# Changes to a minibinder against FimE

The target is the bacterial type 1 fimbriae regulatory protein FimE.

Target sequence: MRDYLFPDEIERLIATVKKSPRHGIRNNLMILLTYRHGLRISELVDLRLSDIDLQSGRINCRRLKGSLQNIHPLEGDELRLIKRWLRIRSNPSSEYLFISERGTPITRQAAWRIFKEAGEKAKLEINVRPHMLKHSCGYYLADKGCDTRLIQEYLGHKNIQNTVRYTQTNAKRFEGLWR

Starting binder: QLEEELFKAFKKIWEFLKKNGEFSATFLDVLDDFMNADLDDFDLEDWEYLLELATDFKNGDGSGNHNFSKEQREAIEELIELLKEMIRKLKANQ

This is the structural model for those sequences.
């Protein structure tokens, strides 16, 4: 069974979430960060403002202890969306990045429902699960030609065997070897 | 009841996977979903995938040798049996 999304499915998911009149900015940002930084839902909801450096354009990916911690660059679209979210969120003094309309941190269960509902509204042919967004990150990097070691470092895998799934079936990595 | 037993088994496995992420990142990723979701949101294919990952984890493929304690081996075997029971119930309702 496929446990990741194609880039066009990610685009449809994001486009669908943007149309939400109440939480479109927050939910778009949640999906975008999960995908681009390869986060688990439990890691996503634990992000703090102190993990974001808007001036340098960096995010500290605070991963579970079994993974390596790492810092990723943030692209311009991510930075703009974070700034928009910080401007409108219900509790500007919260140390957490993602908060509910009541001003409390988004729970893991609430984030699960947000991703589930986004997938349902997008009417994709695959049932969207949050882990699929993380796996989509790995497959996207492999398709761009990133080698297994780079993907391992980006995703924080201590054991490269956990990364091999993204690159081992990609014949594209052999292209151009004799040029 | 089966759901309560499943969550107890999930928690046992989650705790040692979280401390030993060198085992299987894929299993940890998928288990994170199950622990944070309403179990009724998952279909038969989801449960069969989790069973596959748990079975692979027990057999030590993918991420290296596993020197499970007796308690850890019993926990993974218990989870596998509970997953088989859930799958059996879902197939019976089709």
């Amino acid at each position: 069974m496929r446990d990741y999304l194609f880039p066009d499915e990610i685009e449809r998911l994001i486009a669908t979430v943007k149309k939400s009149p109440r939480h479109g900015i927050r939910n778009n940002l949640m999906i975008l960060l999960t995908y681009r930084h390869g986060l688990r839902i439990s890691e996503l909801v634990d992000l703090r403002l102190s993990d974001i450096d808007l001036q340098s354009g960096r995010i500290n990916c605070r991963r579970l202890k079994g993974s390596l911690q790492n810092i990723h660059p943030l692209e311009g679209d991510e930075l703009r969306l974070i700034k928009r979210w910080l401007r409108i969120r219900s509790n500007p003094s919260s140390e957490y990045l993602f908060i509910s309309e009541r001003g409390t941190p988004i729970t893991r269960q609430a984030a699960w429902r947000i991703f589930k509902e986004a997938g349902e509204k997008a009417k994709l042919e695959i049932n969207v699960r949050p882990h699929m967004l993380k796996h989509s990150c790995g497959y996207y990097l492999a398709d761009k030609g990133c080698d297994t070691r780079l993907i391992q470092e980006y995703l924080g895998h201590k054991n490269i065997q956990n990364t091999v799934r993204y690159t081992q079936t990609n014949a594209k990595r052999f292209e151009g070897l004799w040029r | 009841q089966l759901e309560e037993e499943l969550f107890k088994a999930f928690k046992k496995i989650w705790e040692f996977l979280k401390k030993n992420g060198e085992f299987s990142a894929t299993f940890l990723d998928v288990l994170d979903d199950f622990m944070n979701a309403d179990l009724d949101d998952f279909d038969l294919e989801d449960w069969e995938y989790l069973l596959e990952l748990a079975t692979d984890f027990k057999n030590g493929d993918g991420s290296g040798n596993h020197n499970f304690s007796k308690e850890q081996r019993e926990a993974i075997e218990e989870l596998i049996e509970l997953l088989k029971e859930m799958i059996r119930k879902l197939k019976a309702n089709q």

All structures and binding effects reported here are computed, not measured.

## Alanine 37 to valine and histidine 66 to tyrosine

In the starting binder, the first reference, loop residue Ala37 rests against target Trp112, while His66 has no steady contact. Predicted binding improves with these changes, and the variant becomes the reference.

Val37 touches target Gln109 as well as Trp112, and Tyr66 stays uninvolved. Binder Asp41 trades its salt bridge with target Lys116 for one with Arg113, and binder Asp43 gains one with target Arg129. Valine may fill the space better, but neither change is tested alone.

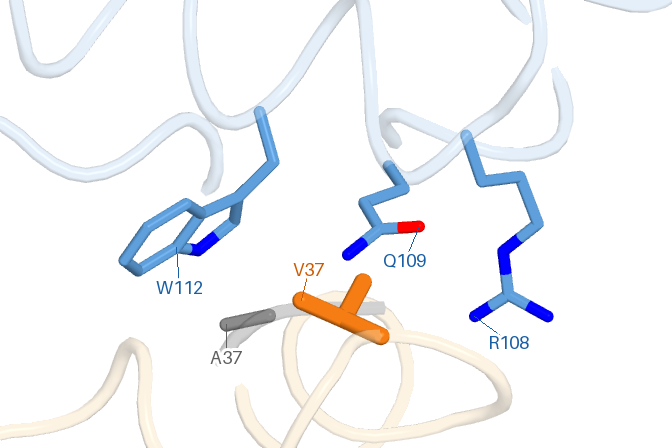
Alanine 37 to valine near target Arg108, Gln109 and Trp112, with the old side chain gray, the new one orange and target residues blue. Dashes in these pictures mark polar contacts in a single prediction; the discussion ignores those that don't recur across predictions.

## Lysine 18 to arginine and aspartate 46 to proline

Binder Lys18 makes a backbone hydrogen bond with target Gly66, and Asp46, in helix 3, forms a salt bridge with target Arg129. Modelled binding after these changes is weaker, so the reference stands.

The binder shifts: Arg18 only grazes target Lys65 and Gly66, Pro46 meets target Trp112, and binder Trp14 leaves target Leu64. Proline removes a charge and may distort the helix, though either change could be responsible.

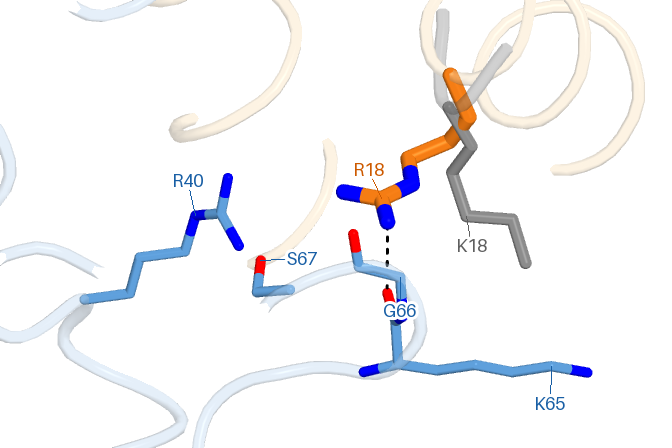
Lysine 18 to arginine near target Lys65 and Gly66, with the old binder laid onto the new pose.

## Aspartate 32 to phenylalanine, aspartate 41 to glutamine and asparagine 65 to histidine

Binder Asp32, in helix 2, lies against target Arg40, hydrogen-bonds to the Ile41 and Ser42 backbone and the Ser42 side chain, and pairs with Arg108. Binder Asp41 contacts target Trp112 and Arg113, while Asn65 brushes target Asn159 and Gln161. Once these changes are in the sequence, expected affinity is far lower.

The variant cannot be placed reliably. Losing negative charges beside target arginines is a plausible cause, and phenylalanine's ring cannot replace aspartate's hydrogen bonds.

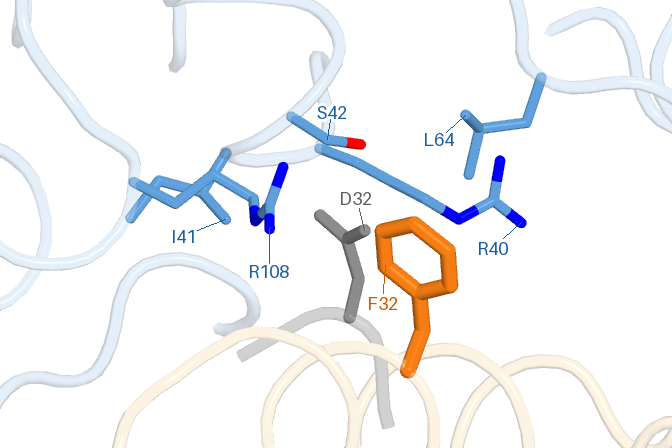
Aspartate 32 to phenylalanine near target Arg40, Ile41, Ser42 and Arg108.

## Phenylalanine 23 to threonine, leucine 28 to aspartate and aspartate 29 to glutamine

Binder Phe23 skims target Asn162, and Leu28 lies against target Arg40 and Leu64. Binder Asp29 forms salt bridges with target Arg40 and Lys134 and hydrogen-bonds to His135. Against the reference, this variant is predicted to lose heavily on binding.

No dependable arrangement emerges. Both the charge introduced beside target Leu64 and the charge removed at binder position 29 could contribute.

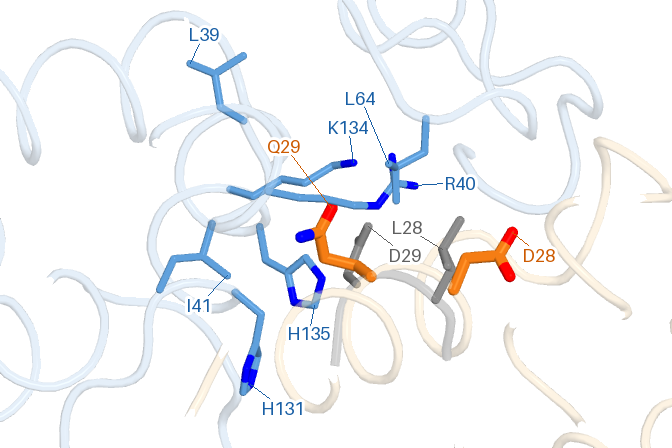
Leucine 28 to aspartate and aspartate 29 to glutamine, laid onto the earlier pose near target Arg40, Leu64, Lys134 and His135.

## Aspartate 32 to glutamate and methionine 35 to arginine

Binder Asp32 engages target Ile41, Ser42 and Arg108, and the backbone of binder Met35 also hydrogen-bonds to Arg108. Computed binding suffers severely.

The binder's position becomes uncertain. Glutamate keeps the charge but may be too long for the site, and Arg35 may repel target Arg108; the effects cannot be separated.

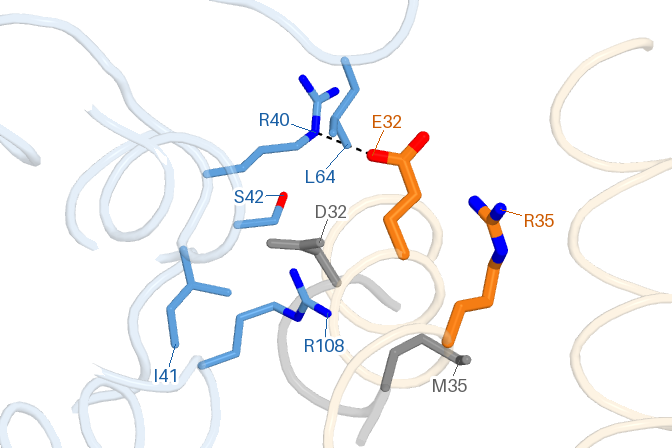
Aspartate 32 to glutamate and methionine 35 to arginine near target Arg40, Ser42 and Arg108.

## Aspartate 32 to asparagine

Binder Asp32 accepts hydrogen bonds from target Ile41 and Ser42, close to Arg40 and Arg108. Predicted binding after this change is much weaker.

No reliable complex is obtained. Asparagine has nearly the same shape but is neutral and replaces an acceptor oxygen with a donor group, which suggests that the site needs the carboxylate itself.

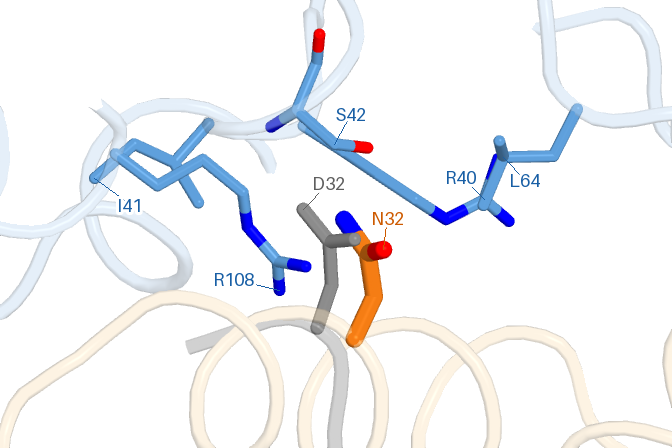
Aspartate 32 to asparagine, laid onto the earlier pose near target Ile41, Ser42 and Arg108.

## Aspartate 32 to glutamate, aspartate 33 to tyrosine and phenylalanine 42 to tyrosine

Next to the Asp32 site, binder Asp33 lies against target Trp112 and Pro130 and hydrogen-bonds to the backbone and side chain of His131. Binder Phe42 also touches Trp112. With these changes in place, expected affinity is far lower.

The variant has no well-defined position. Enlarging both aspartates probably upsets their short-range hydrogen bonds, although no single change can be blamed.

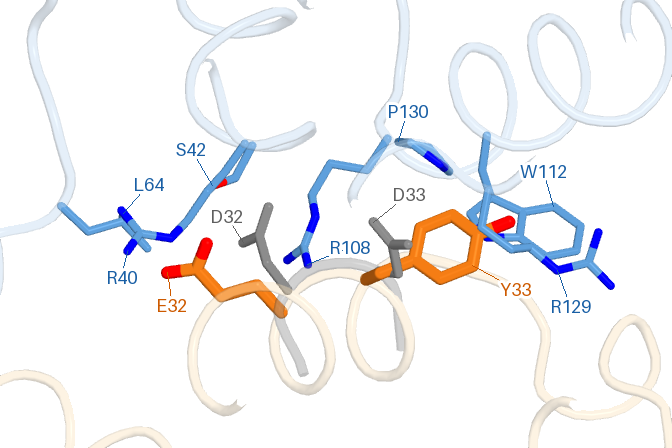
Aspartate 32 to glutamate and aspartate 33 to tyrosine, laid onto the earlier pose near target Ser42, Arg108, Trp112 and Pro130.

## Phenylalanine 23 to lysine, serine 24 to valine and threonine 26 to arginine

Binder Phe23 and Ser24 lightly touch target Asn162, and Thr26, in helix 2, hydrogen-bonds to target Arg165. Against the reference, the variant likely loses by a wide margin in modelled binding.

Its placement is unresolved. Added positive charge near target Arg165 may be unfavorable, but this variant isolates none of its changes.

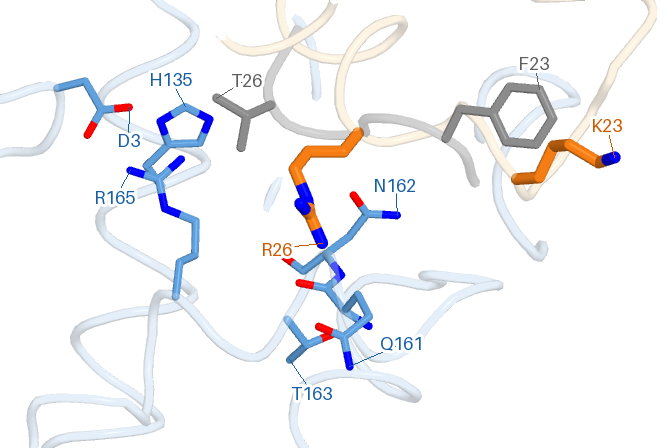
Phenylalanine 23 to lysine and threonine 26 to arginine, laid onto the earlier pose near target Asn162 and Arg165.

## Glutamate 52 to tyrosine

Binder Glu52, in helix 3, makes no lasting contact with the target. Predicted binding improves, and the variant becomes the reference.

Tyr52 makes no steady contact either, although binder Lys18 now rests against target Leu64. The contacts do not readily explain the gain, which may be indirect.

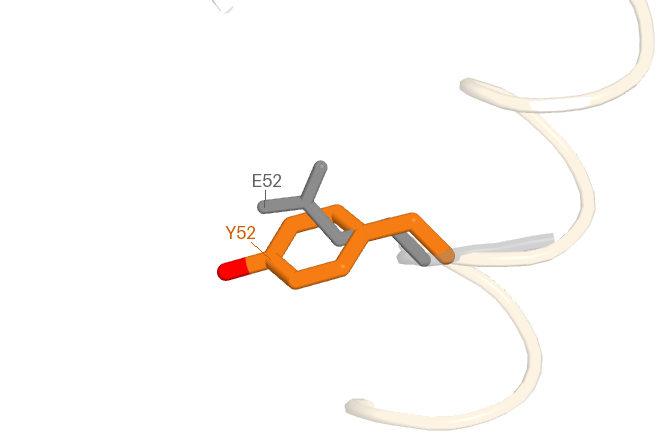
Glutamate 52 to tyrosine, with no target residue close enough to be drawn.

## Threonine 26 to arginine

Binder Thr26 hydrogen-bonds to target Arg165. Computed binding after this change alone is much weaker.

The binder no longer settles convincingly on the target. A long, positive side chain probably crowds or repels Arg165, and this change could by itself account for the earlier loss in the variant containing it.

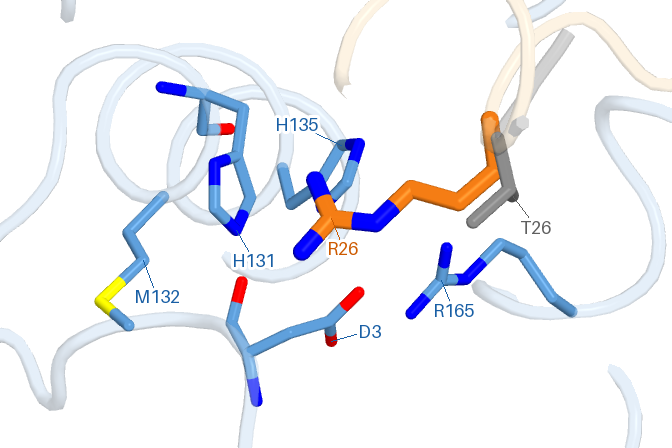
Threonine 26 to arginine, laid onto the earlier pose near target His131, His135 and Arg165.

## Aspartate 32 to histidine and aspartate 38 to glutamine

Binder Asp32 contacts target Arg40, Ile41 and Ser42. Binder loop residue Asp38 has a backbone hydrogen bond to target Gln109 and a salt bridge with Arg113. Once both changes are made, predicted affinity is far lower.

No trustworthy placement is found. The result fits a need for aspartate at position 32, leaving the contribution of Asp38 unknown.

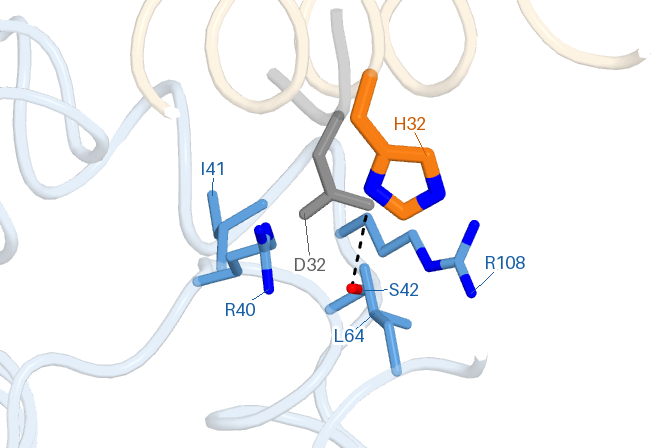
Aspartate 32 to histidine near target Arg40, Ile41, Ser42 and Arg108.

## Aspartate 33 to lysine

Binder Asp33 sits against target Trp112 and Pro130 and hydrogen-bonds to His131. Against the reference, lysine is expected to lose badly on binding.

The complex is poorly defined. Lysine cannot accept a hydrogen bond from the target backbone as aspartate does and, like the tyrosine tried earlier, may be too large.

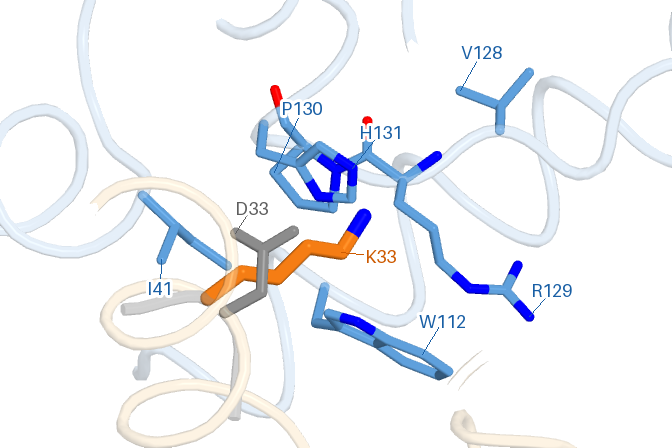
Aspartate 33 to lysine, laid onto the earlier pose near target Trp112, Pro130 and His131.

## Valine 30 to lysine, phenylalanine 42 to methionine and tyrosine 49 to leucine

Binder Val30 touches target His131, and Phe42 touches target Trp112. Binder Tyr49 lies against target Met1 and Asp3, hydrogen-bonding to the latter. Modelled binding suffers greatly.

The variant cannot be positioned with confidence. It loses both aromatic rings and the tyrosine hydroxyl and puts a charge beside target His131, any of which could matter.

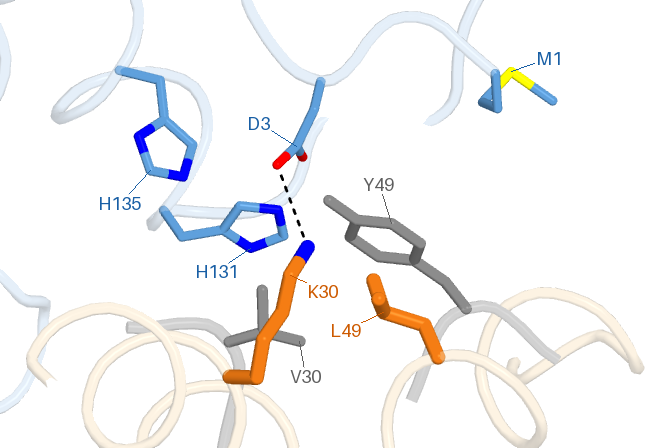
Valine 30 to lysine and tyrosine 49 to leucine near target Met1, Asp3, His131 and His135.

## Valine 30 to isoleucine

Binder Val30, in helix 2, rests against target His131. Predicted binding after this change is much weaker.

Ile30 keeps that contact, but binder Lys18, Ala25 and Asp38 lose theirs with target Leu64, His157 and Gln109, respectively. The extra methylene may nudge the helix enough to loosen distant parts of the interface.

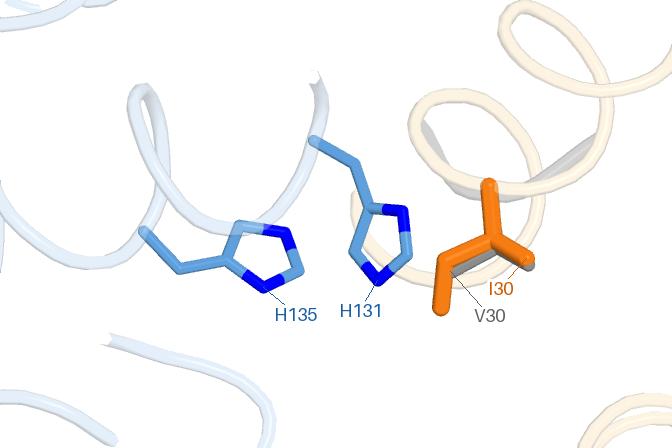
Valine 30 to isoleucine near target His131 and His135.

## Valine 30 to alanine

The reference still has Val30 against target His131. With alanine in the sequence, expected affinity is far lower.

Ala30 also touches His131. Binder Asp43 and Asp46 gain salt bridges with target Lys116, but binder Lys18 and Leu28 leave target Leu64, and binder Val37 leaves target Gln109. Since larger and smaller side chains both fare poorly, valine's size probably helps seat the helix.

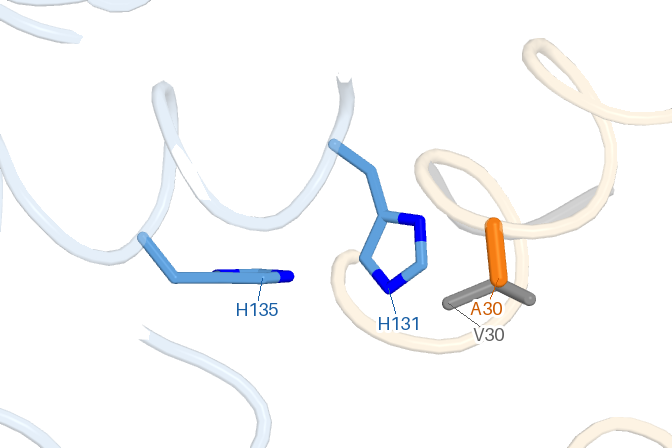
Valine 30 to alanine near target His131 and His135.

## Methionine 35 to alanine

Binder loop residue Met35 now only grazes target Arg108. Against the reference, alanine likely loses on predicted binding.

Ala35 lies against Arg108, but binder Asp38 loses its backbone hydrogen bond to target Gln109. Methionine may help shape this loop, although the contacts leave the cause unclear.

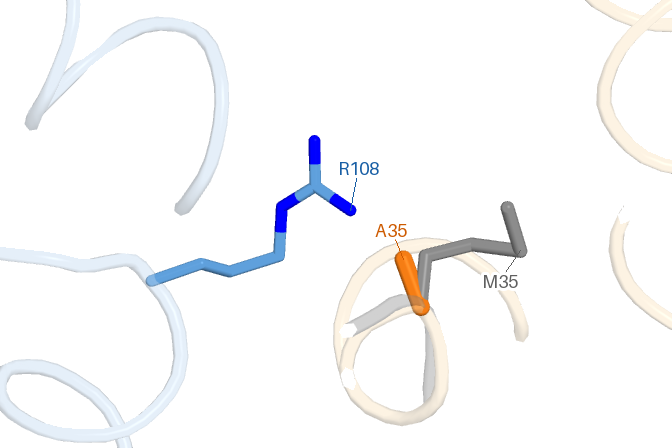
Methionine 35 to alanine near target Arg108.

## Glutamate 22 to glycine, phenylalanine 23 to tyrosine and asparagine 65 to lysine

The backbone of binder Glu22 hydrogen-bonds to target Asn159, Phe23 brushes target Asn162, and Asn65 has no steady partner. Computed binding improves, and the variant becomes the reference.

Gly22 keeps the bond to Asn159, both Gly22 and Tyr23 make backbone hydrogen bonds to Asn162, and Lys65 remains uninvolved. Glycine's flexibility may let the loop approach more closely, but the gain belongs to the changes as a set.

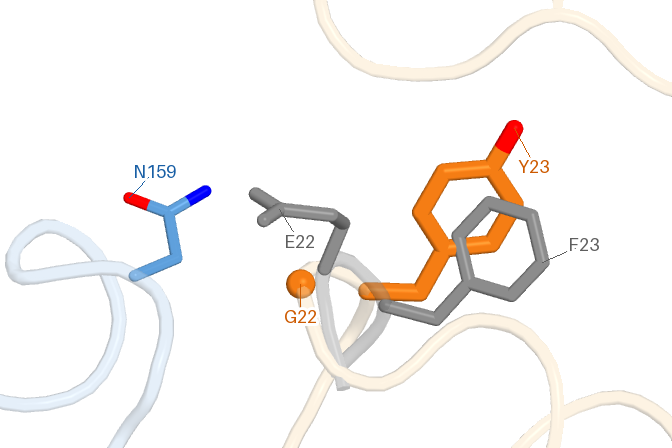
Glutamate 22 to glycine and phenylalanine 23 to tyrosine near target Asn159.

## Threonine 26 to arginine with Gly22 and Tyr23 present

Binder Thr26 still hydrogen-bonds to target Arg165. Predicted binding after this change is much weaker, and the reference is retained.

Placement is again unreliable, so the altered loop nearby does not appear to relieve the crowding or repulsion.

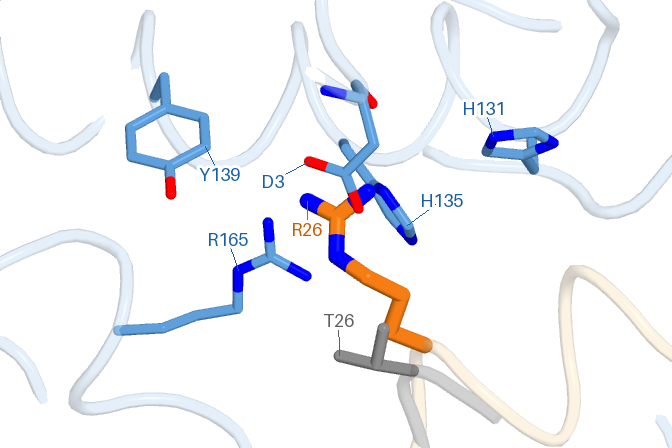
Threonine 26 to arginine, laid onto the earlier pose near target His131, His135 and Arg165.

## The resulting design and what FimE favors

The best design carries Gly22, Tyr23, Val37, Tyr52, Lys65 and Tyr66. It is predicted to bind far better than the starting binder, with a confidently modelled interface.

Final binder: QLEEELFKAFKKIWEFLKKNGGYSATFLDVLDDFMNVDLDDFDLEDWEYLLYLATDFKNGDGSGKYNFSKEQREAIEELIELLKEMIRKLKANQ

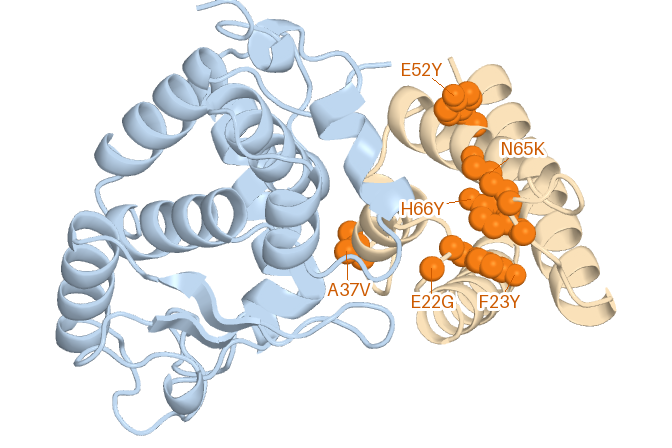
The whole final complex, with the target pale blue, the binder pale orange and the side chains that differ from the start as orange spheres.

The predictions favor an acidic helix 2 facing a basic target surface. Single changes support aspartate at binder position 32, against target Ile41, Ser42 and Arg108, and at 33, against target His131. They also support valine at 30, beside His131, and threonine over arginine at 26, beside target Arg165. Binder Asp29, paired with target Arg40 and Lys134, and Leu28, against target Leu64, appear important but are changed only in combination.

Around this core, the favored binder sets nonpolar Val37 and Phe42 against target Trp112, acidic residues 38, 41, 43 and 46 toward target Arg113 and Arg129, and Tyr49 against target Met1 and Asp3. It keeps Met35 and offers the backbone of residues 22 and 23 to target Asn162.

The predictions argue against positive charge at binder positions 26 and 33, loss of the carboxylate at 32, and even small changes of size at 30. Every modelled gain comes from changes outside helix 2.